Q: The target is a bacterial flavin reductase like domain-containing protein.

Target sequence: MHYQAGSDPRTLRDALGCFATGVTVVTTLDKAGRPVGLTANSFSSVSLDPPLILFCLARSSTNVDRFRQAEHFAINVLHIGQQPTSGVFARSQADRFQDVAWETWDTGAPILSGALASFECGTEQIVEAGDHLVIIGRVRRARFEPRRDPLLYFRGKYRRLHFS

Starting nanobody binder, numbered sequentially: QVQLQESGGGLVQAGGSLRLSCAASGSDYDFLNMDWDRQAPGKQRELVATIFNDGSTKYADSVKGRFTISRDNAKNTVYLQMNSLKPEDTAVYYCNANYLEPGLSSDEYWGQGTQVTVSS

The two are predicted to dock like this:
Amino acid sequence: MHYQAGSDPRTLRDALGCFATGVTVVTTLDKAGRPVGLTANSFSSVSLDPPLILFCLARSSTNVDRFRQAEHFAINVLHIGQQPTSGVFARSQADRFQDVAWETWDTGAPILSGALASFECGTEQIVEAGDHLVIIGRVRRARFEPRRDPLLYFRGKYRRLHFS
Amino acid sequence: QVQLQESGGGLVQAGGSLRLSCAASGSDYDFLNMDWDRQAPGKQRELVATIFNDGSTKYADSVKGRFTISRDNAKNTVYLQMNSLKPEDTAVYYCNANYLEPGLSSDEYWGQGTQVTVSS
């Protein structure tokens, strides 16, 4: 199947889905100090020195101003048992953090307990890129779990690793 | 851009039935997860039912066995069949469409809501 610019974006979306990713929840605080989170699978490493990572956020997101204004945020990589957590943060609902355990490190940004990895960041740069923001963070602190499998996303569906 | 419009709400006696509809306009409906939420006066909005893009469904415990969510992708419409209605089901019912965009982030759309009132 081929995508051409200006055609139905469904073919482009399907092509993008061929690149298997992990799943993350990106988190910050709003101006009132309340926790904010959003499911994303646009995580990428950027640099080791300085230590930079990124994620992409739709400009149409109800969270866009919270992340645009945030001095700090965290990226929480989900393990296979956290698919329900991915669902919680993929949509708006009252008190999404009520049912999800979290803690704080140095900045107040929520760190989801038991995540496969967490990266606490200062906001380094925000780039306007079409209908998304690219949000680059400088990593201040990170933690990972060595014994869990990742939650994967492939062709618009959640998947798990299979070792053969 | 997706726009959602609910319909089918109204006044019904306890034990009765209603069918809610949520028509979506825009493109790319096959990959969307579709939800019904409700909000009673003075309470927080709660998830009632989900139909995922693969057709699988999930229900809140309070409605299992009484409510059925379904979708007709040819009509870009999701339905909530509500049977054996109780006064406790009185609420504004909202349609939600959501997805995790491959390679990007999650996004969602809400309808404006339709009132369901169940009299005792």

A: All structures and binding changes here are computed predictions, not measurements.

Q: What does the binder edit D35K in CDR1 do?

A: It gives a predicted loss. Asp35 forms a salt bridge with the target's Arg91, while the lysine mutant has no reliable pose. Putting one positive charge against another is the likely cause.

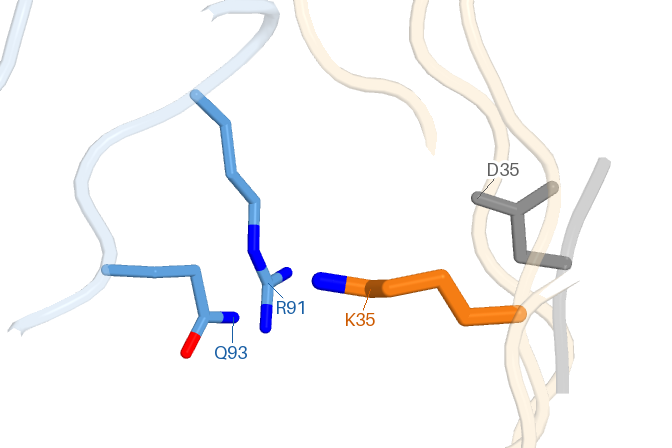
D35K beside target Arg91 and Gln93, with the old side chain gray, the new one orange and target residues blue. These views use one predicted model apiece and draw its polar contacts as dashes; the text follows the consensus of the predictions, so the two can differ.

Q: And S105Q, in CDR3?

A: A predicted gain makes this mutant the incumbent, the design that further edits build on. Ser105 rests against the target's Ala40. The longer glutamine also reaches Leu38 and Ala58, hydrogen bonding to the Ala58 backbone and His132. The pose shifts too, bringing CDR1 onto target Asp14, Gly156 and Lys157, so the benefit may extend beyond the new side chain.

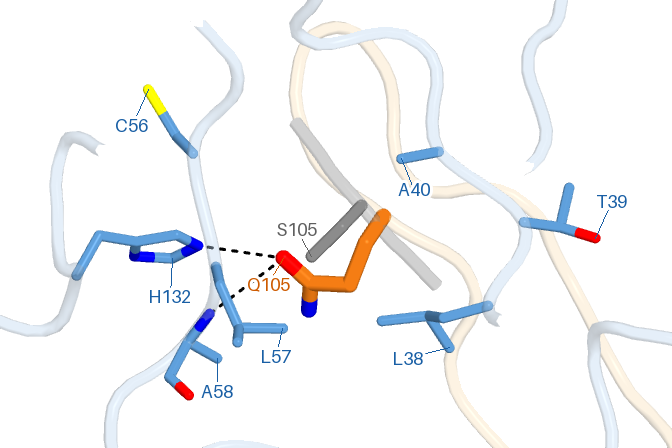
S105Q with target Leu38, Ala40, Ala58 and His132.

Q: How does L32R in CDR1 fare?

A: The predicted loss is large. Leu32 nestles against the target's Ser86, Ala90 and Tyr158, and no dependable pose emerges with arginine. A long, charged side chain probably cannot fit this largely nonpolar spot.

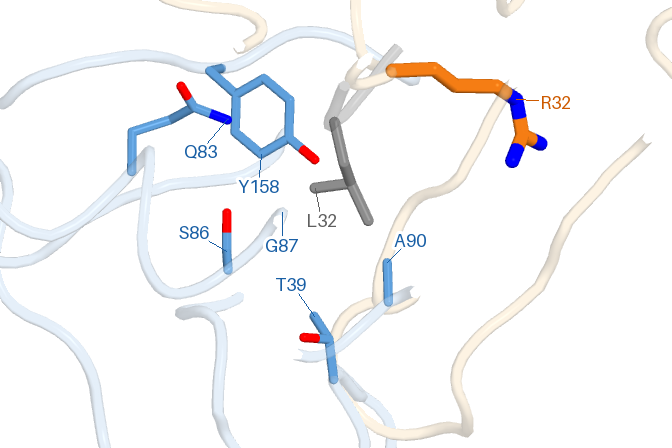
L32R laid onto the incumbent's pose, near target Ser86, Ala90 and Tyr158.

Q: What about D30G, in the same loop?

A: It comes out as a predicted loss. Asp30 lies against the target's Lys157 and Tyr158, with a salt bridge to the former and a hydrogen bond to the latter's backbone. Glycine keeps only a backbone bond to Gly156, which suggests the side chain helps anchor CDR1.

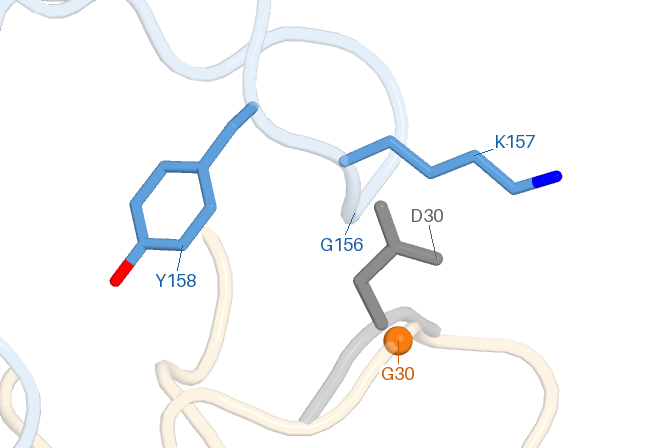
D30G with target Gly156, Lys157 and Tyr158.

Q: And Y29G next door?

A: This mutant shows a predicted loss. Tyr29 hydrogen bonds to the target's Asp14 and leans on Gly156; glycine merely grazes Gly156. The binder's Asp28 also ends up near Asp14, where like charges may repel.

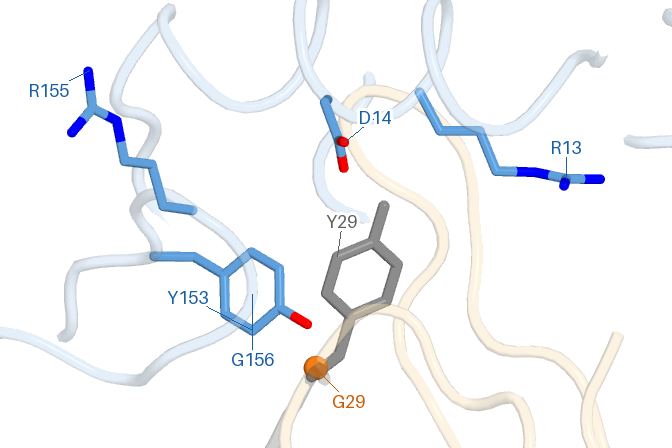
Y29G with target Asp14 and Gly156.

Q: What happens with N33V, also in CDR1?

A: A loss is predicted. Asn33 touches the target's Gly87, and valine adds Arg91. However, the binder's Leu32 and Asn53 lose their backbone hydrogen bonds to target Gln83. The branched side chain may unsettle its neighbours, though the contacts leave the cause uncertain.

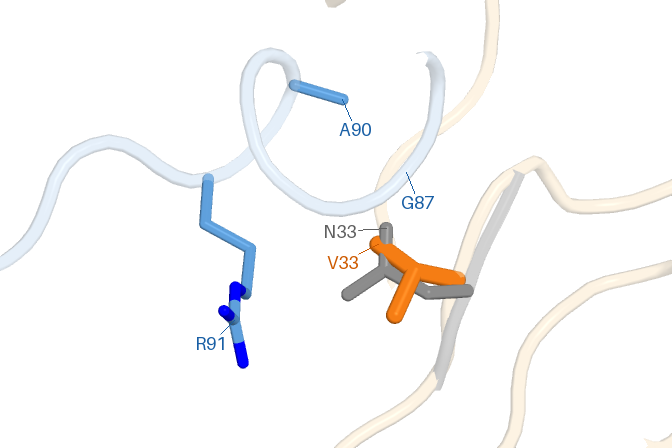
N33V with target Gly87 and Arg91.

Q: How about P102S in CDR3?

A: It brings a predicted gain and joins the incumbent. Pro102 sits against the target's Leu16, Gly17 and Tyr153. Serine trades that packing for a hydrogen bond to the Arg13 backbone, and the binder's Ser106 gains one to the backbone of target Ala90. Removing proline's rigid ring may let the loop settle better. The same Gln83 bonds vanish here as with N33V, so they alone cannot decide the outcome.

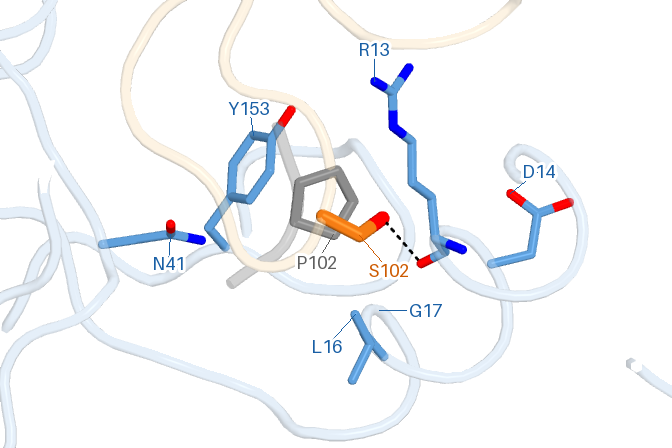
P102S with target Arg13, Leu16, Gly17 and Tyr153.

Q: What if D30Q is paired with N53S in CDR2?

A: Together they yield a predicted loss. Ser53 preserves the asparagine's contacts with the target's Gln83 and Tyr158. Gln30 keeps the backbone bonds but, being neutral, gives up the Lys157 salt bridge. That is a plausible cause, although the two edits are not separated.

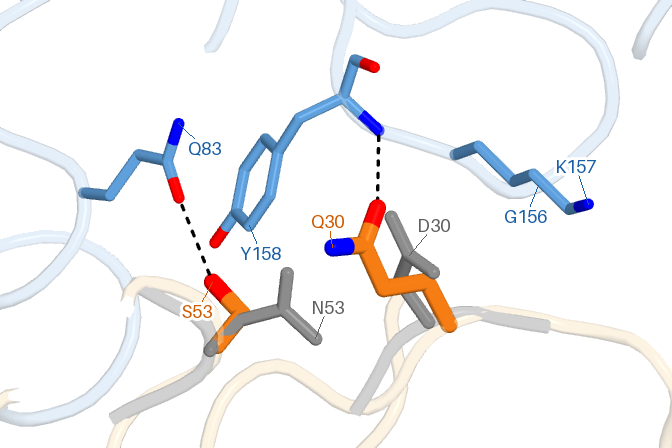
D30Q and N53S with target Gln83, Gly156, Lys157 and Tyr158.

Q: And E108I in CDR3?

A: The result is a large predicted loss. Glu108 hydrogen bonds to the target's Ser92, which isoleucine can only touch. The binder's Asp35 and Asp37 also lose salt bridges to target Arg96 and Arg91, respectively. This arginine-rich patch seems to prefer a polar, acidic partner.

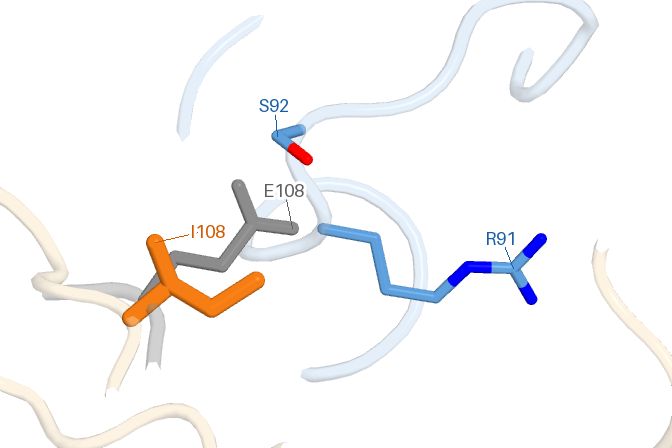
E108I with target Arg91 and Ser92.

Q: How does L32I compare with the incumbent?

A: It scores as a predicted loss. Isoleucine keeps leucine's contacts with the target's Ala90 and Tyr158 and adds Ser86 and Gly87. Yet the binder's Asp30 loses its Lys157 salt bridge and its bond to the Tyr158 backbone. Branching closer to the main chain perhaps nudges CDR1 out of place.

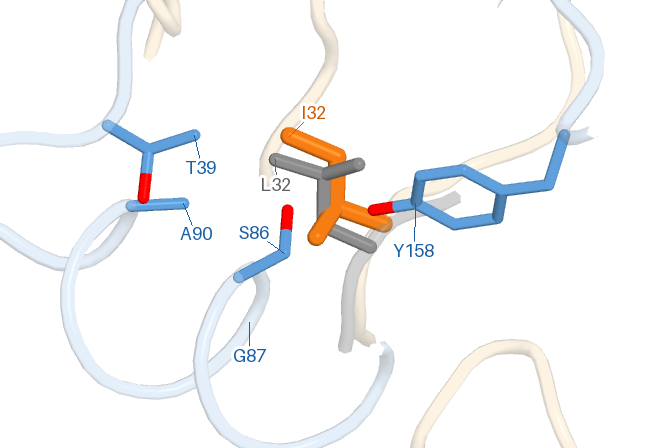
L32I with target Ser86, Gly87, Ala90 and Tyr158.

Q: What do F52D and K58G do together on the CDR2 side?

A: They cause a large predicted loss. Phe52 covers the target's Pro84, Gly87 and Val88, and Lys58 pairs with its Asp99. The mutant cannot be placed with confidence. A charge on that nonpolar patch or the missing salt bridge could each be responsible.

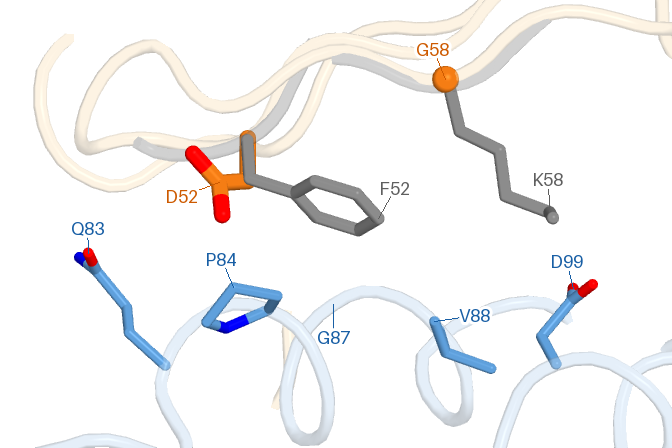
F52D and K58G laid onto the incumbent's pose, near target Pro84, Gly87, Val88 and Asp99.

Q: And G103H in CDR3?

A: With a predicted gain, it is carried forward. Gly103 only brushes the target's Asn41. Histidine lies against Arg13, Leu16 and Gly17 and hydrogen bonds to the Arg13 backbone, apparently filling vacant space along that helix. The binder's Leu32 and Asn53 also regain their backbone bonds to target Gln83.

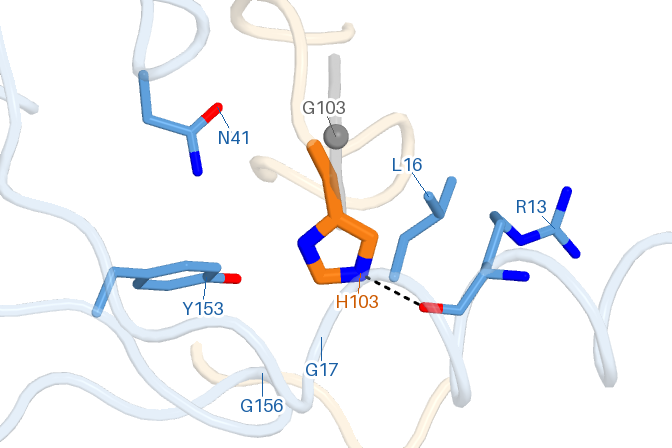
G103H with target Arg13, Leu16, Gly17 and Asn41.

Q: What comes of N98G with L104F, both in CDR3?

A: The pair delivers a predicted gain, and both edits enter the incumbent. Gly98 surrenders most of the asparagine's contact with the target's Ala90 and Arg91. Phe104, like leucine, touches Ser42, Cys56 and His132 and keeps the backbone bonds to Asn41 and Ser42. The ring may fill this site better, or glycine may relax the loop; neither edit can be credited alone.

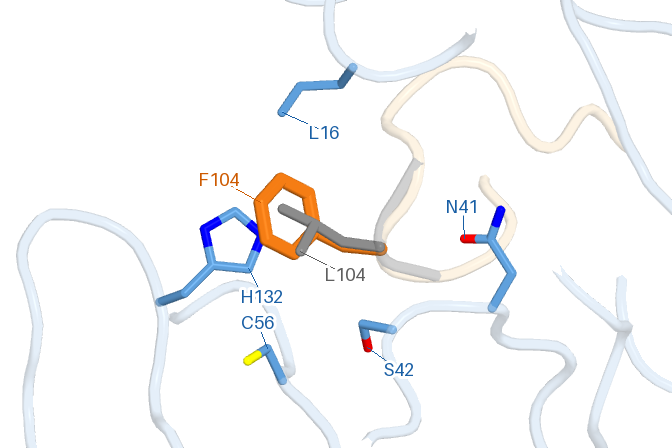
L104F with target Asn41, Ser42, Cys56 and His132.

Q: And G26N in CDR1 with F104N?

A: That combination is a predicted loss. Gly26 hardly reaches the target's Arg10, and Asn26 makes no lasting contact. Asn104 hydrogen bonds to target His132 but loses the ring's packing and the backbone bonds to Ser42. Several CDR1 hydrogen bonds also disappear, so either edit could contribute.

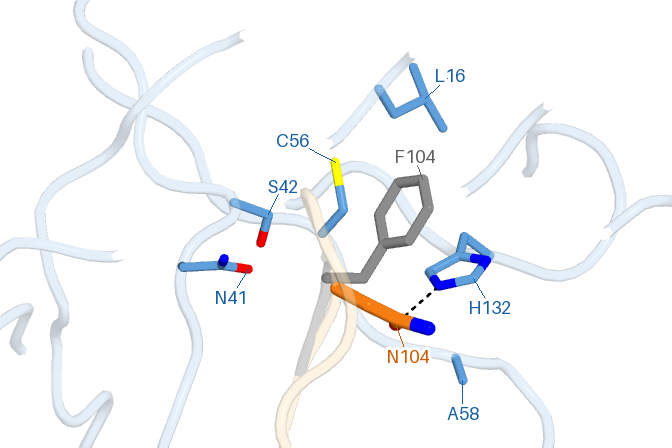
F104N with target Asn41, Ser42, Cys56 and His132.

Q: What about F104W?

A: Tryptophan gives a predicted loss. It keeps the backbone bonds and still touches the target's Ser42 and His132, but exchanges Cys56 for Leu16. The larger ring may be too bulky to sit where phenylalanine does.

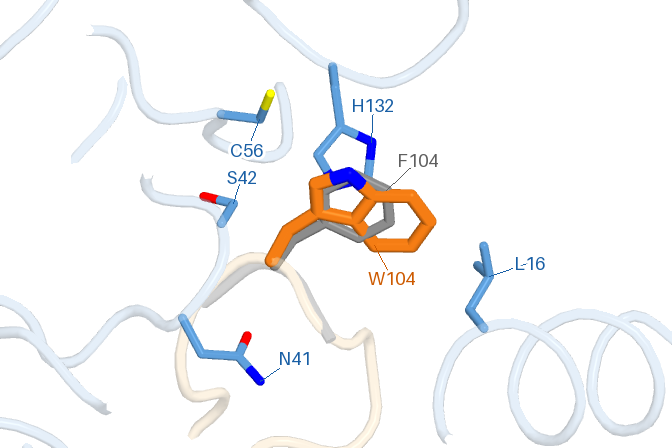
F104W with target Leu16, Ser42, Cys56 and His132.

Q: How do N53D in CDR2 and N96Q at the base of CDR3 fare?

A: A large loss is predicted. Asp53 still touches the target's Tyr158 and hydrogen bonds to Gln83, but the backbone bonds from binder positions 53 and 54 to Gln83 are gone. Residue 96 only skims the target near Arg91 in either form. These modest changes do not explain the size of the drop.

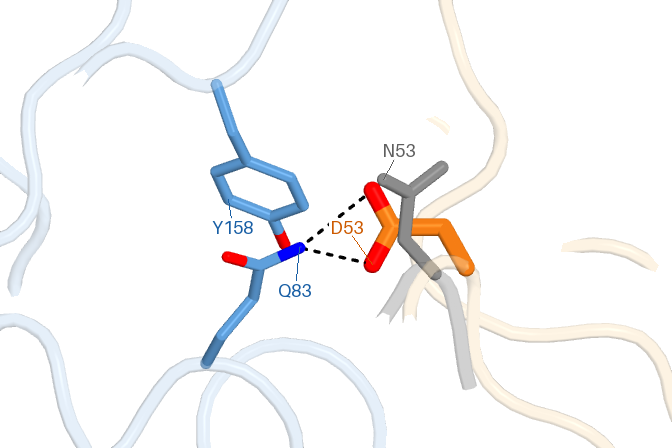
N53D with target Gln83 and Tyr158.

Q: And D30S?

A: Serine leads to a predicted loss. It keeps the backbone bond to the target's Gly156, but the Lys157 salt bridge becomes an ordinary hydrogen bond and the Tyr158 contacts disappear. Together with the glycine and glutamine mutants, this suggests that the negative charge matters.

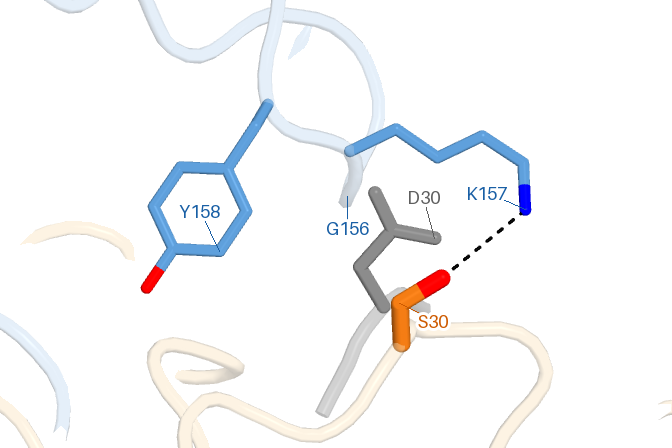
D30S with target Gly156, Lys157 and Tyr158.

Q: Which design is best overall?

A: The incumbent carrying N98G, P102S, G103H, L104F and S105Q, all in CDR3. It shows a large predicted gain over the start, with a confidently modelled interface.

Its sequence: QVQLQESGGGLVQAGGSLRLSCAASGSDYDFLNMDWDRQAPGKQRELVATIFNDGSTKYADSVKGRFTISRDNAKNTVYLQMNSLKPEDTAVYYCNAGYLESHFQSDEYWGQGTQVTVSS

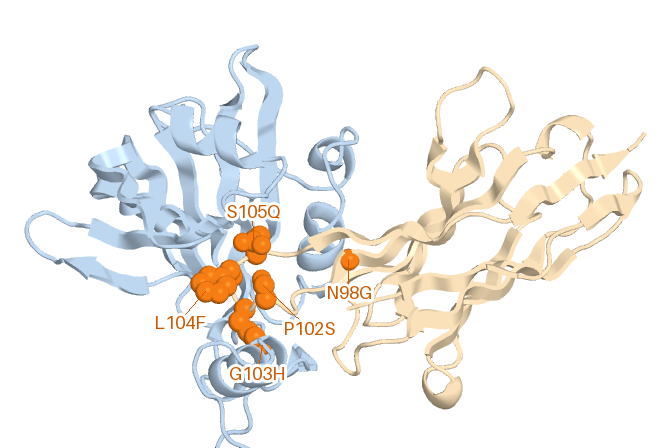
The final complex, with the target pale blue, the binder pale orange and side chains that differ from the start as orange spheres.

Q: What does this target want from a binder?

A: In CDR3, the predictions favor serine over proline at 102, histidine at 103 against the target's Arg13 helix, and glutamine at 105 reaching its Ala58. Position 104 suits a nonpolar side chain no larger than phenylalanine, whose advantage over leucine appears only alongside Gly98. The backbones of binder residues 104 and 106 bond to target Asn41, Ser42 and Thr39.

In CDR1, they favor Tyr29 facing target Asp14, acidic Asp30 facing Lys157, Leu32 against Ala90 and Tyr158, and Asn33 over valine. The binder's Asp35, Asp37 and Glu108 supply acidic partners around target Arg91 and Ser92. Its Phe52, Asn53 and Lys58 also look worth keeping, though they are only changed in paired edits.

The predictions argue against positive charge at binder positions 32 and 35, neutral replacements at 30, glycine at 29, isoleucine at 32 or 108, and tryptophan at 104.